# Mutating a nanobody against the tRNA-binding arm of valyl-tRNA synthetase

The target was a bacterial valyl-tRNA synthetase tRNA-binding arm domain-containing protein.

Target sequence: MPTGSPKQKVEELLGRRDAIKGEIKRAQAEYEKFSAQNLSVEVREAKADIARLQQRLQQIETALAKLKKYW

Starting nanobody, numbered sequentially along the chain: QVQLVESGGGLVQAGGSLRLSCAASGNISRIYEMGWYRQTPGSQRELVATIIMRRGRPAGNTNYVDSVKGRFTISGDNAKNTVYLQMSSLKPEDTAVYYCNLIQAPSPGYRDEEYWGQGTQVTVSS

Predicted complex (target, then binder):
């Protein structure tokens, strides 16, 4: 049986990327809602979550770009 | 500094069910993602399921490999730093060592820290 392949790794990364993108959208919506309600602690937490998720997304996109170099 | 302890593995007949648990402890500040991977001898470790975690709750966004969709469910309890894998309709092809994975990012700008458990054997007999 063949072991994993670059194509398998790309598929795994794309799935994880999509999950992170979905969560960023949720966090952005929460940020906007909490801002409109003047809930300062919740706004600060949502903003921090967005930044962390965006950093993780960038790491995944960087890994995907490296795999495209071998096509 | 971070320990992941898997439990719930074992021997089960095809068609059966198992629930895996992974408890995280140690120097944990903010968990981003937890998940399960599996490996058979001679193969690379394969993603099974992941779940995004945000402070205060599981975030709800999950990812599964196609071969387990509809049969396996990942869930998390961020308050307990624990993730579960409910496995149903098990097949002999699901036989593997299952590893828990945890990714955390203590603050923006810090490098992600990734941790693995020691693994738990799941054996599905026909």

Every structure and effect described here came from computational prediction, not measurement.

## CDR3 and CDR1 near the target's Ala51 to Arg56

With Pro108→Val introduced, the binder's predicted affinity held steady. Proline had rested against the target's Ala51, while valine found no lasting partner, so that contact seemed dispensable. The starting design stayed in place.

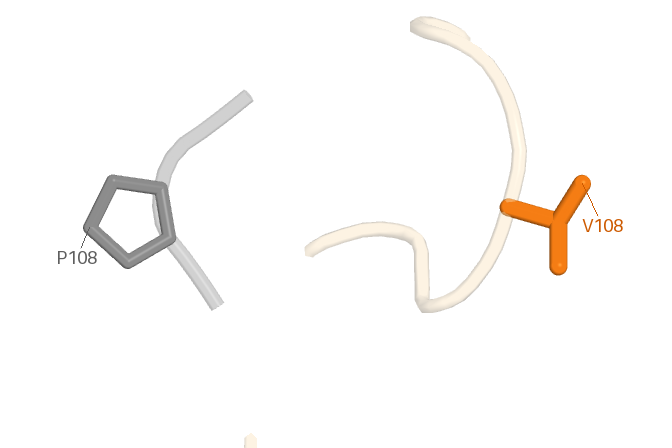
Pro108→Val, with the old binder overlaid on the new pose, the old side chain gray and the new one orange; target residues, blue elsewhere, are too distant to appear. Only one of the repeated predictions is pictured each time, with dashes for its possible hydrogen bonds; the text counts only contacts that most of the models share.

I'd call Tyr32→Asp neutral for predicted binding, and it was not kept. Tyrosine had leaned on the target's Arg52, whereas aspartate formed salt bridges with both Arg52 and Arg56. The binder's Asp112 lost its own bridge to Arg56, so one charge pair may simply have replaced another.

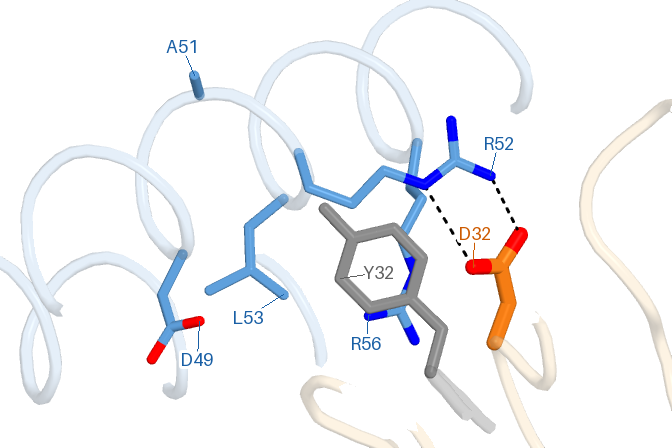
Tyr32→Asp beside the target's Asp49, Arg52 and Arg56.

The mutant carrying Tyr32→Ser and Arg57→Leu was no different from the starting design in modelled binding, and was set aside. Serine gave up the packing on the target's Arg52 and only grazed Arg56, again suggesting that the ring mattered little. Binder position 57 had no stable contact before or after.

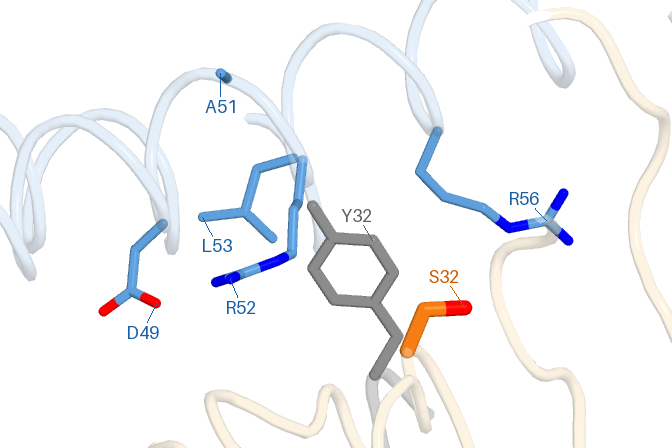
Tyr32→Ser near the target's Arg52, Leu53 and Arg56.

Following Ile103→Gly and Pro108→Leu, the target was predicted to be bound better, making this the best design so far. The old residues had touched the target's Arg56 and Ala51, respectively, and neither replacement held a contact. However, the binder's Ile31 now settled against the target's Asp49, Arg52 and Leu53. The gain may have come from this repositioning of CDR1, though neither mutation can be credited alone.

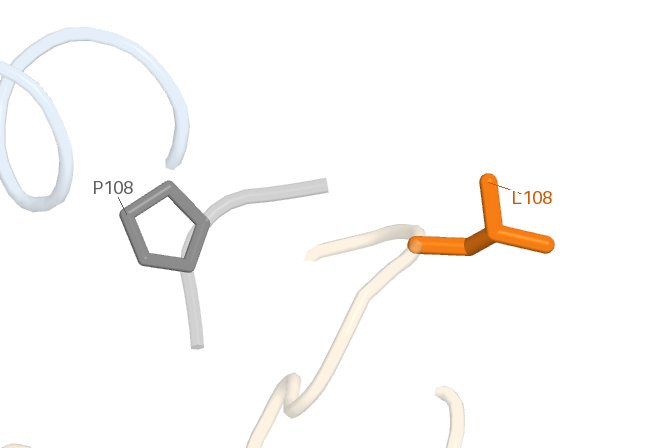
Pro108→Leu, with the old binder overlaid on the new pose and no target residue near enough to show.

## CDR2 and the target's acidic patch

With Arg54→Pro, Arg57→Asn, Gly109→Ser and Tyr110→Pro introduced, predicted affinity fell. In the best design so far, Arg54 formed salt bridges with the target's Glu23, Glu30 and Asp49, and Arg57 now reached its Glu30 and Phe34. Their replacements lost all of this, which probably mattered more than the changes at 109 and 110, where contact was faint either way.

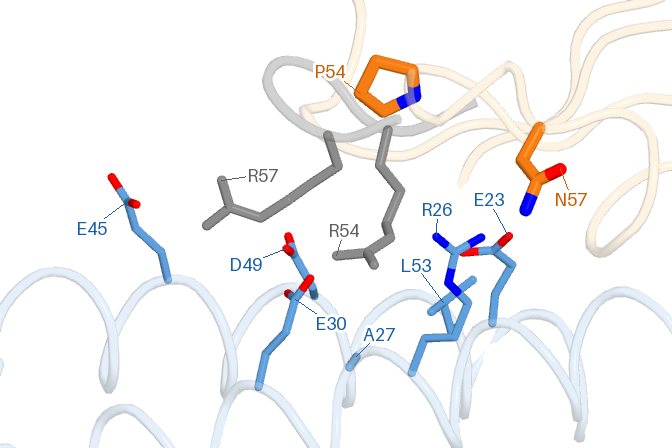
Arg54→Pro and Arg57→Asn among the target's Glu23, Arg26, Glu30 and Asp49.

I'd call the combination of Arg30→His, Glu33→Gln, Arg54→Asn and Arg111→Gln a heavy loser for predicted binding. The mutant could not be placed reliably on the target, so its contacts were unknown. It removed the charges that had paired Arg30 with the target's Asp49, Glu33 with its Arg16 and Arg56, and Arg54 with its acidic patch, a plausible cause of the drop.

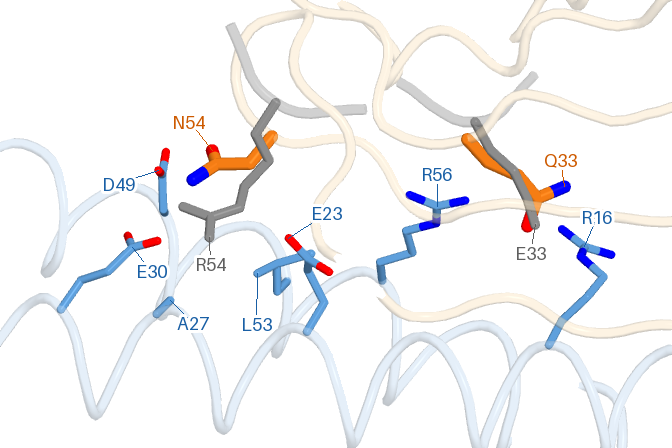
Arg54→Asn and Glu33→Gln, overlaid on the earlier design's pose, with the target's Arg16, Glu23, Glu30, Asp49 and Arg56.

The mutant with Ile52→Phe, Arg57→Pro, Gly103→Ile and Tyr110→Ser was a far weaker predicted binder than the best design so far. Phenylalanine kept isoleucine's contacts with the target's Ala19, Ile20 and Glu23 and added Leu53. But proline abandoned the target's Glu30 and Phe34, and the binder's Arg54 lost its packing against Glu23 and Asp49. A disturbed CDR2 may have been responsible.

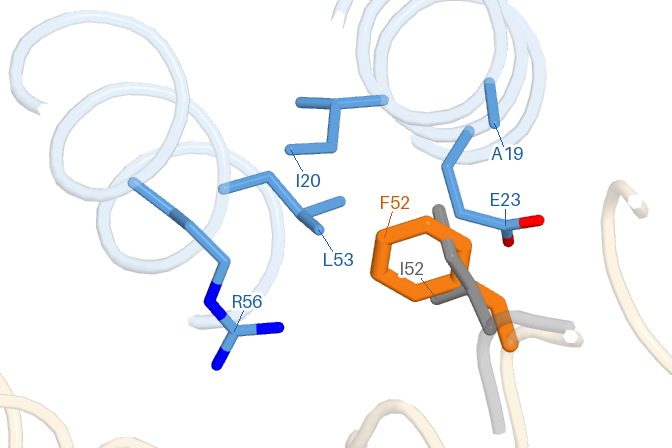
Ile52→Phe against the target's Ala19, Ile20, Glu23 and Leu53.

## CDR3 around the target's Leu53

Following Ala105→Leu, the target was expected to be bound more tightly, and this mutant became the best design so far. Alanine had offered only a backbone hydrogen bond to the target's Arg52. Leucine reached Leu53 and Arg56, where a longer hydrophobic side chain probably suited both the leucine and the arginine's hydrocarbon stem. The binder's Tyr37 also gained a hydrogen bond to the target's Glu12, and Arg57 a salt bridge to its Glu45.

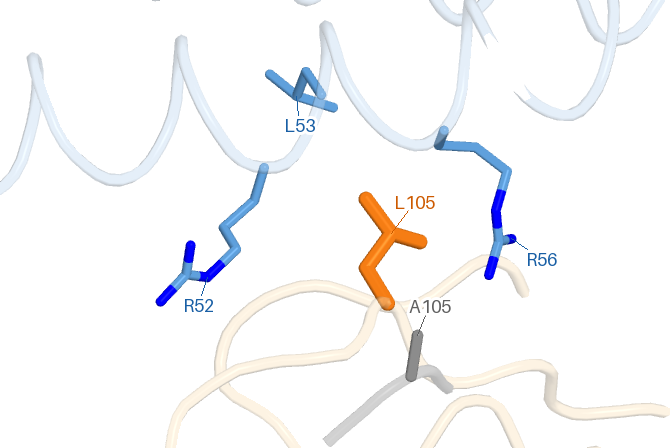
Ala105→Leu beside the target's Arg52, Leu53 and Arg56.

With Arg111→Pro introduced, computed affinity stayed about level, and the mutant was not kept. Neither residue engaged the target consistently, which likely explains why so drastic a chemical change was tolerated.

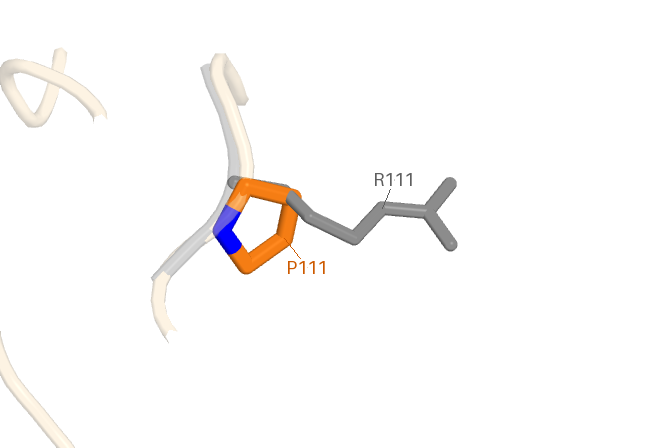
Arg111→Pro, with no target residue close enough to show.

I'd call Ile31→Leu, Arg57→Leu, Leu105→Phe and Ser107→Gly a losing set for predicted binding. Phenylalanine still lay against the target's Leu53 and Arg56, but Leu31 no longer reached its Asp49 and Gly107 only brushed its Arg52. Leu57 could not replace arginine's salt bridges to the target's Glu30 and Glu45, and the binder's Glu33 lost its bridge to Arg56. The missing charge pairs were plausible culprits.

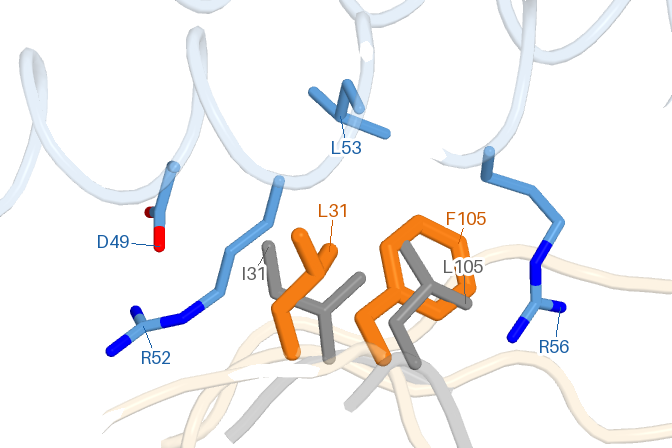
Ile31→Leu and Leu105→Phe with the target's Asp49, Arg52, Leu53 and Arg56.

## CDR1 and CDR2 around the target's Asp49

The mutant combining Arg30→Tyr, Glu33→Trp, Ile52→Val and Arg54→His was modelled as a much weaker binder than the best design so far. The nanobody shifted, and the salt bridges from its positions 30, 33 and 54 disappeared. Tyr30 and His54 made hydrogen bonds to the target's Glu23, apparently poor substitutes for charge pairing. The smaller Val52 kept only the target's Ala19 as a partner.

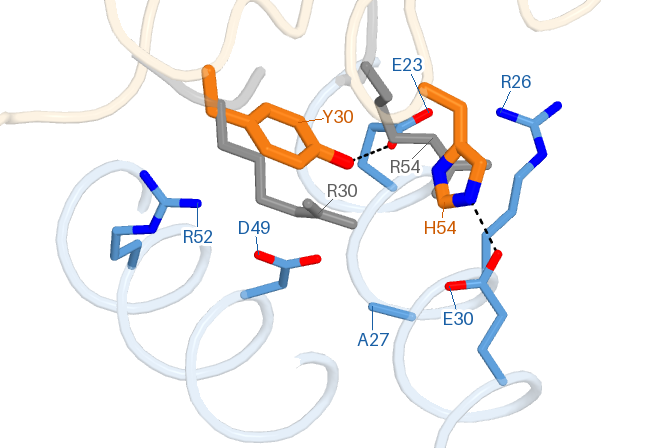
Arg54→His and Arg30→Tyr, with the old binder overlaid on the new pose, near the target's Glu23, Arg26, Glu30 and Asp49.

Following Arg30→Lys, Ile52→Val, Arg54→Tyr and Pro58→Ala, predicted binding was far worse, and no trustworthy pose emerged. Lysine preserved the charge that had paired with the target's Glu45 and Asp49, whereas tyrosine removed the one at position 54. That made Arg54 a suspect again, without isolating it.

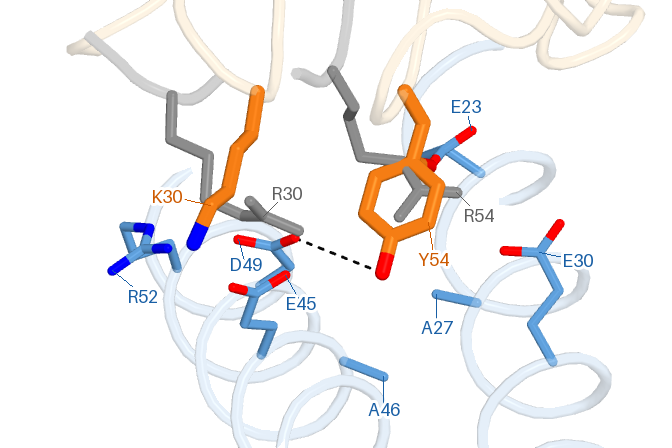
Arg54→Tyr and Arg30→Lys with the target's Glu23, Glu30, Glu45 and Asp49.

With Ile31→Tyr alone, predicted affinity dropped. Isoleucine had nestled against the target's Asp49, Arg52 and Leu53, but tyrosine made no lasting contact. The binder moved, and its Arg30 lost the salt bridge to Asp49, suggesting that the ring was too bulky for this spot.

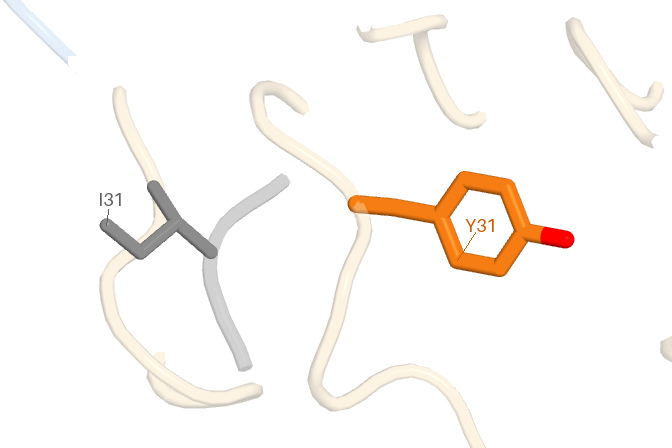
Ile31→Tyr, with the old binder overlaid on the new pose and no target residue within drawing range.

I'd call Ile31→Asn neutral for computed binding, so isoleucine stayed. Asparagine lost the target's Leu53 but hydrogen-bonded to its Asp49 and Arg52, perhaps offsetting salt bridges lost by the binder's Arg30 and Arg57. Size seemed to matter more here than hydrophobicity.

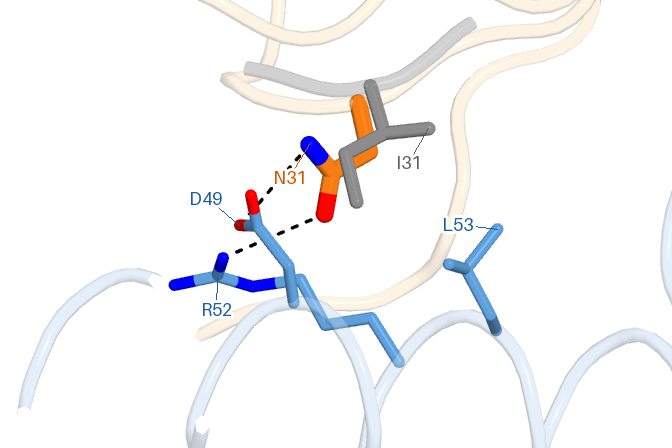
Ile31→Asn beside the target's Asp49, Arg52 and Leu53.

The Arg54→Gln mutant was predicted to bind far more weakly than the best design so far. Glutamine offered a hydrogen bond to the target's Glu23 in place of salt bridges to Glu23, Glu30 and Asp49. The binder's nearby Ile52 and Arg57 lost contacts too. This mutation isolated Arg54, and implied that a polar but neutral side chain could not satisfy the clustered acids.

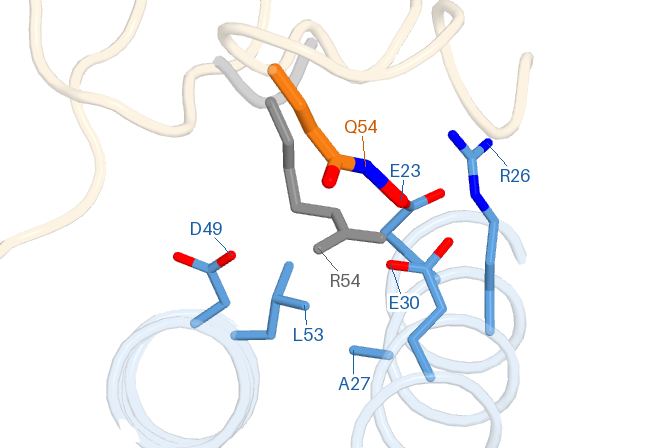
Arg54→Gln among the target's Glu23, Arg26, Glu30 and Asp49.

## The base of CDR3 and the target's Arg56

Following Thr50→Ser, Gly103→Ile, Gln104→Asp and Arg111→Pro, the target was predicted to be bound better, and all four were carried forward. The restored Ile103 pressed against the target's Arg56, while position 104 lost its backbone hydrogen bond there. Ser50 and Pro111 made only glancing contacts. In the binder's framework, Tyr37, Arg45 and Glu46 gained hydrogen bonds to the target's Arg16, Gly4 and Gln8, respectively. Isoleucine at 103 had now been removed in one improved mutant and restored in another, so any value it had probably depended on its neighbours.

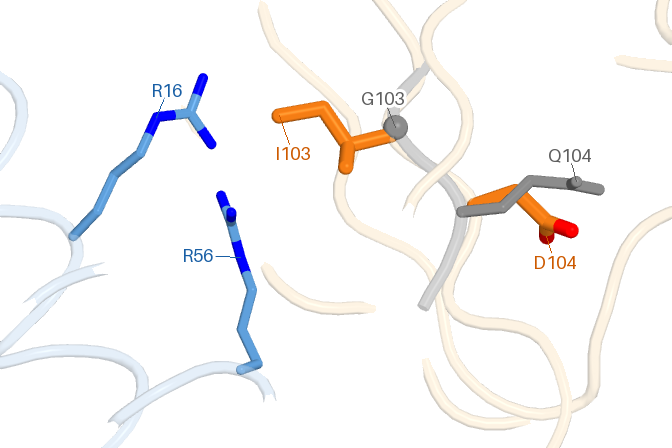
Gly103→Ile and Gln104→Asp near the target's Arg16 and Arg56.

With Ile31→Phe, Ile103→Ala, Tyr110→Arg and Asp112→Ser introduced, predicted affinity fell sharply. The pose changed, and none of the new residues held on to the target. Gone were the packing of both isoleucines, Tyr110's backbone hydrogen bonds to the target's Arg52 and Gln55, and Asp112's salt bridges to its Arg52 and Arg56. A ring at 31 and a more positive CDR3 facing those arginines may both have hurt.

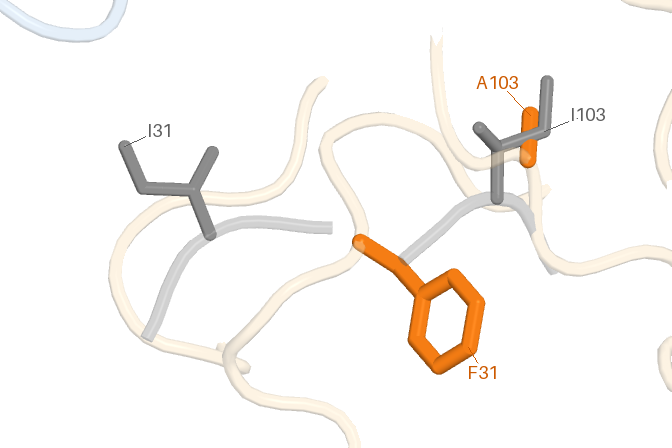
Ile31→Phe and Ile103→Ala, with the old binder overlaid on the new pose and no target residue near enough to draw.

## What this target wants from a binder

The best design overall carried Thr50→Ser, Gln104→Asp, Ala105→Leu, Pro108→Leu and Arg111→Pro. It had a confidently modelled interface and was predicted to bind far better than the start.

Final sequence: QVQLVESGGGLVQAGGSLRLSCAASGNISRIYEMGWYRQTPGSQRELVASIIMRRGRPAGNTNYVDSVKGRFTISGDNAKNTVYLQMSSLKPEDTAVYYCNLIDLPSLGYPDEEYWGQGTQVTVSS

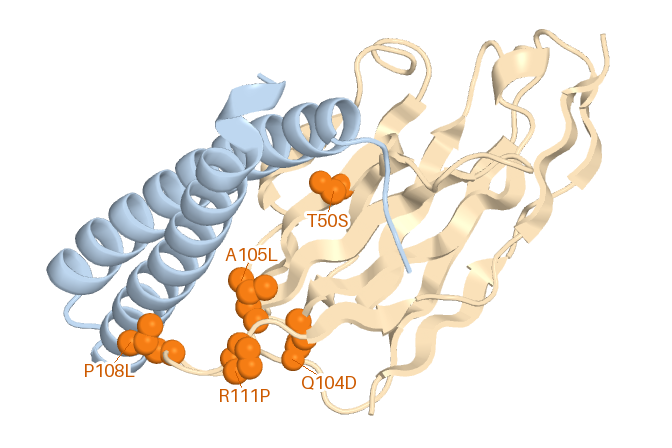
The final complex, with the target pale blue, the binder pale orange and side chains that differ from the start as orange spheres.

Above all, the predictions favored arginine at binder position 54, facing the target's Glu23, Glu30 and Asp49. Every mutant that replaced it fared worse. They also appeared to favor matching charges nearby: the binder's Arg30 and Arg57 against the target's acids, and its Glu33 and Asp112 against the target's arginines. The support for those four came only from combined mutations.

For packing, the predictions favored leucine over alanine at 105, beside the target's Arg52 and Arg56, and a medium-sized side chain at 31, either isoleucine or asparagine. The binder's Ile52 covered the target's Ala19 and Ile20, though it was never changed alone. Positions 32, 108 and 111 tolerated the single mutations tried.

The changes to avoid, by these predictions, were neutralizing position 54, putting an aromatic ring at 31, and stripping away several salt bridges at once.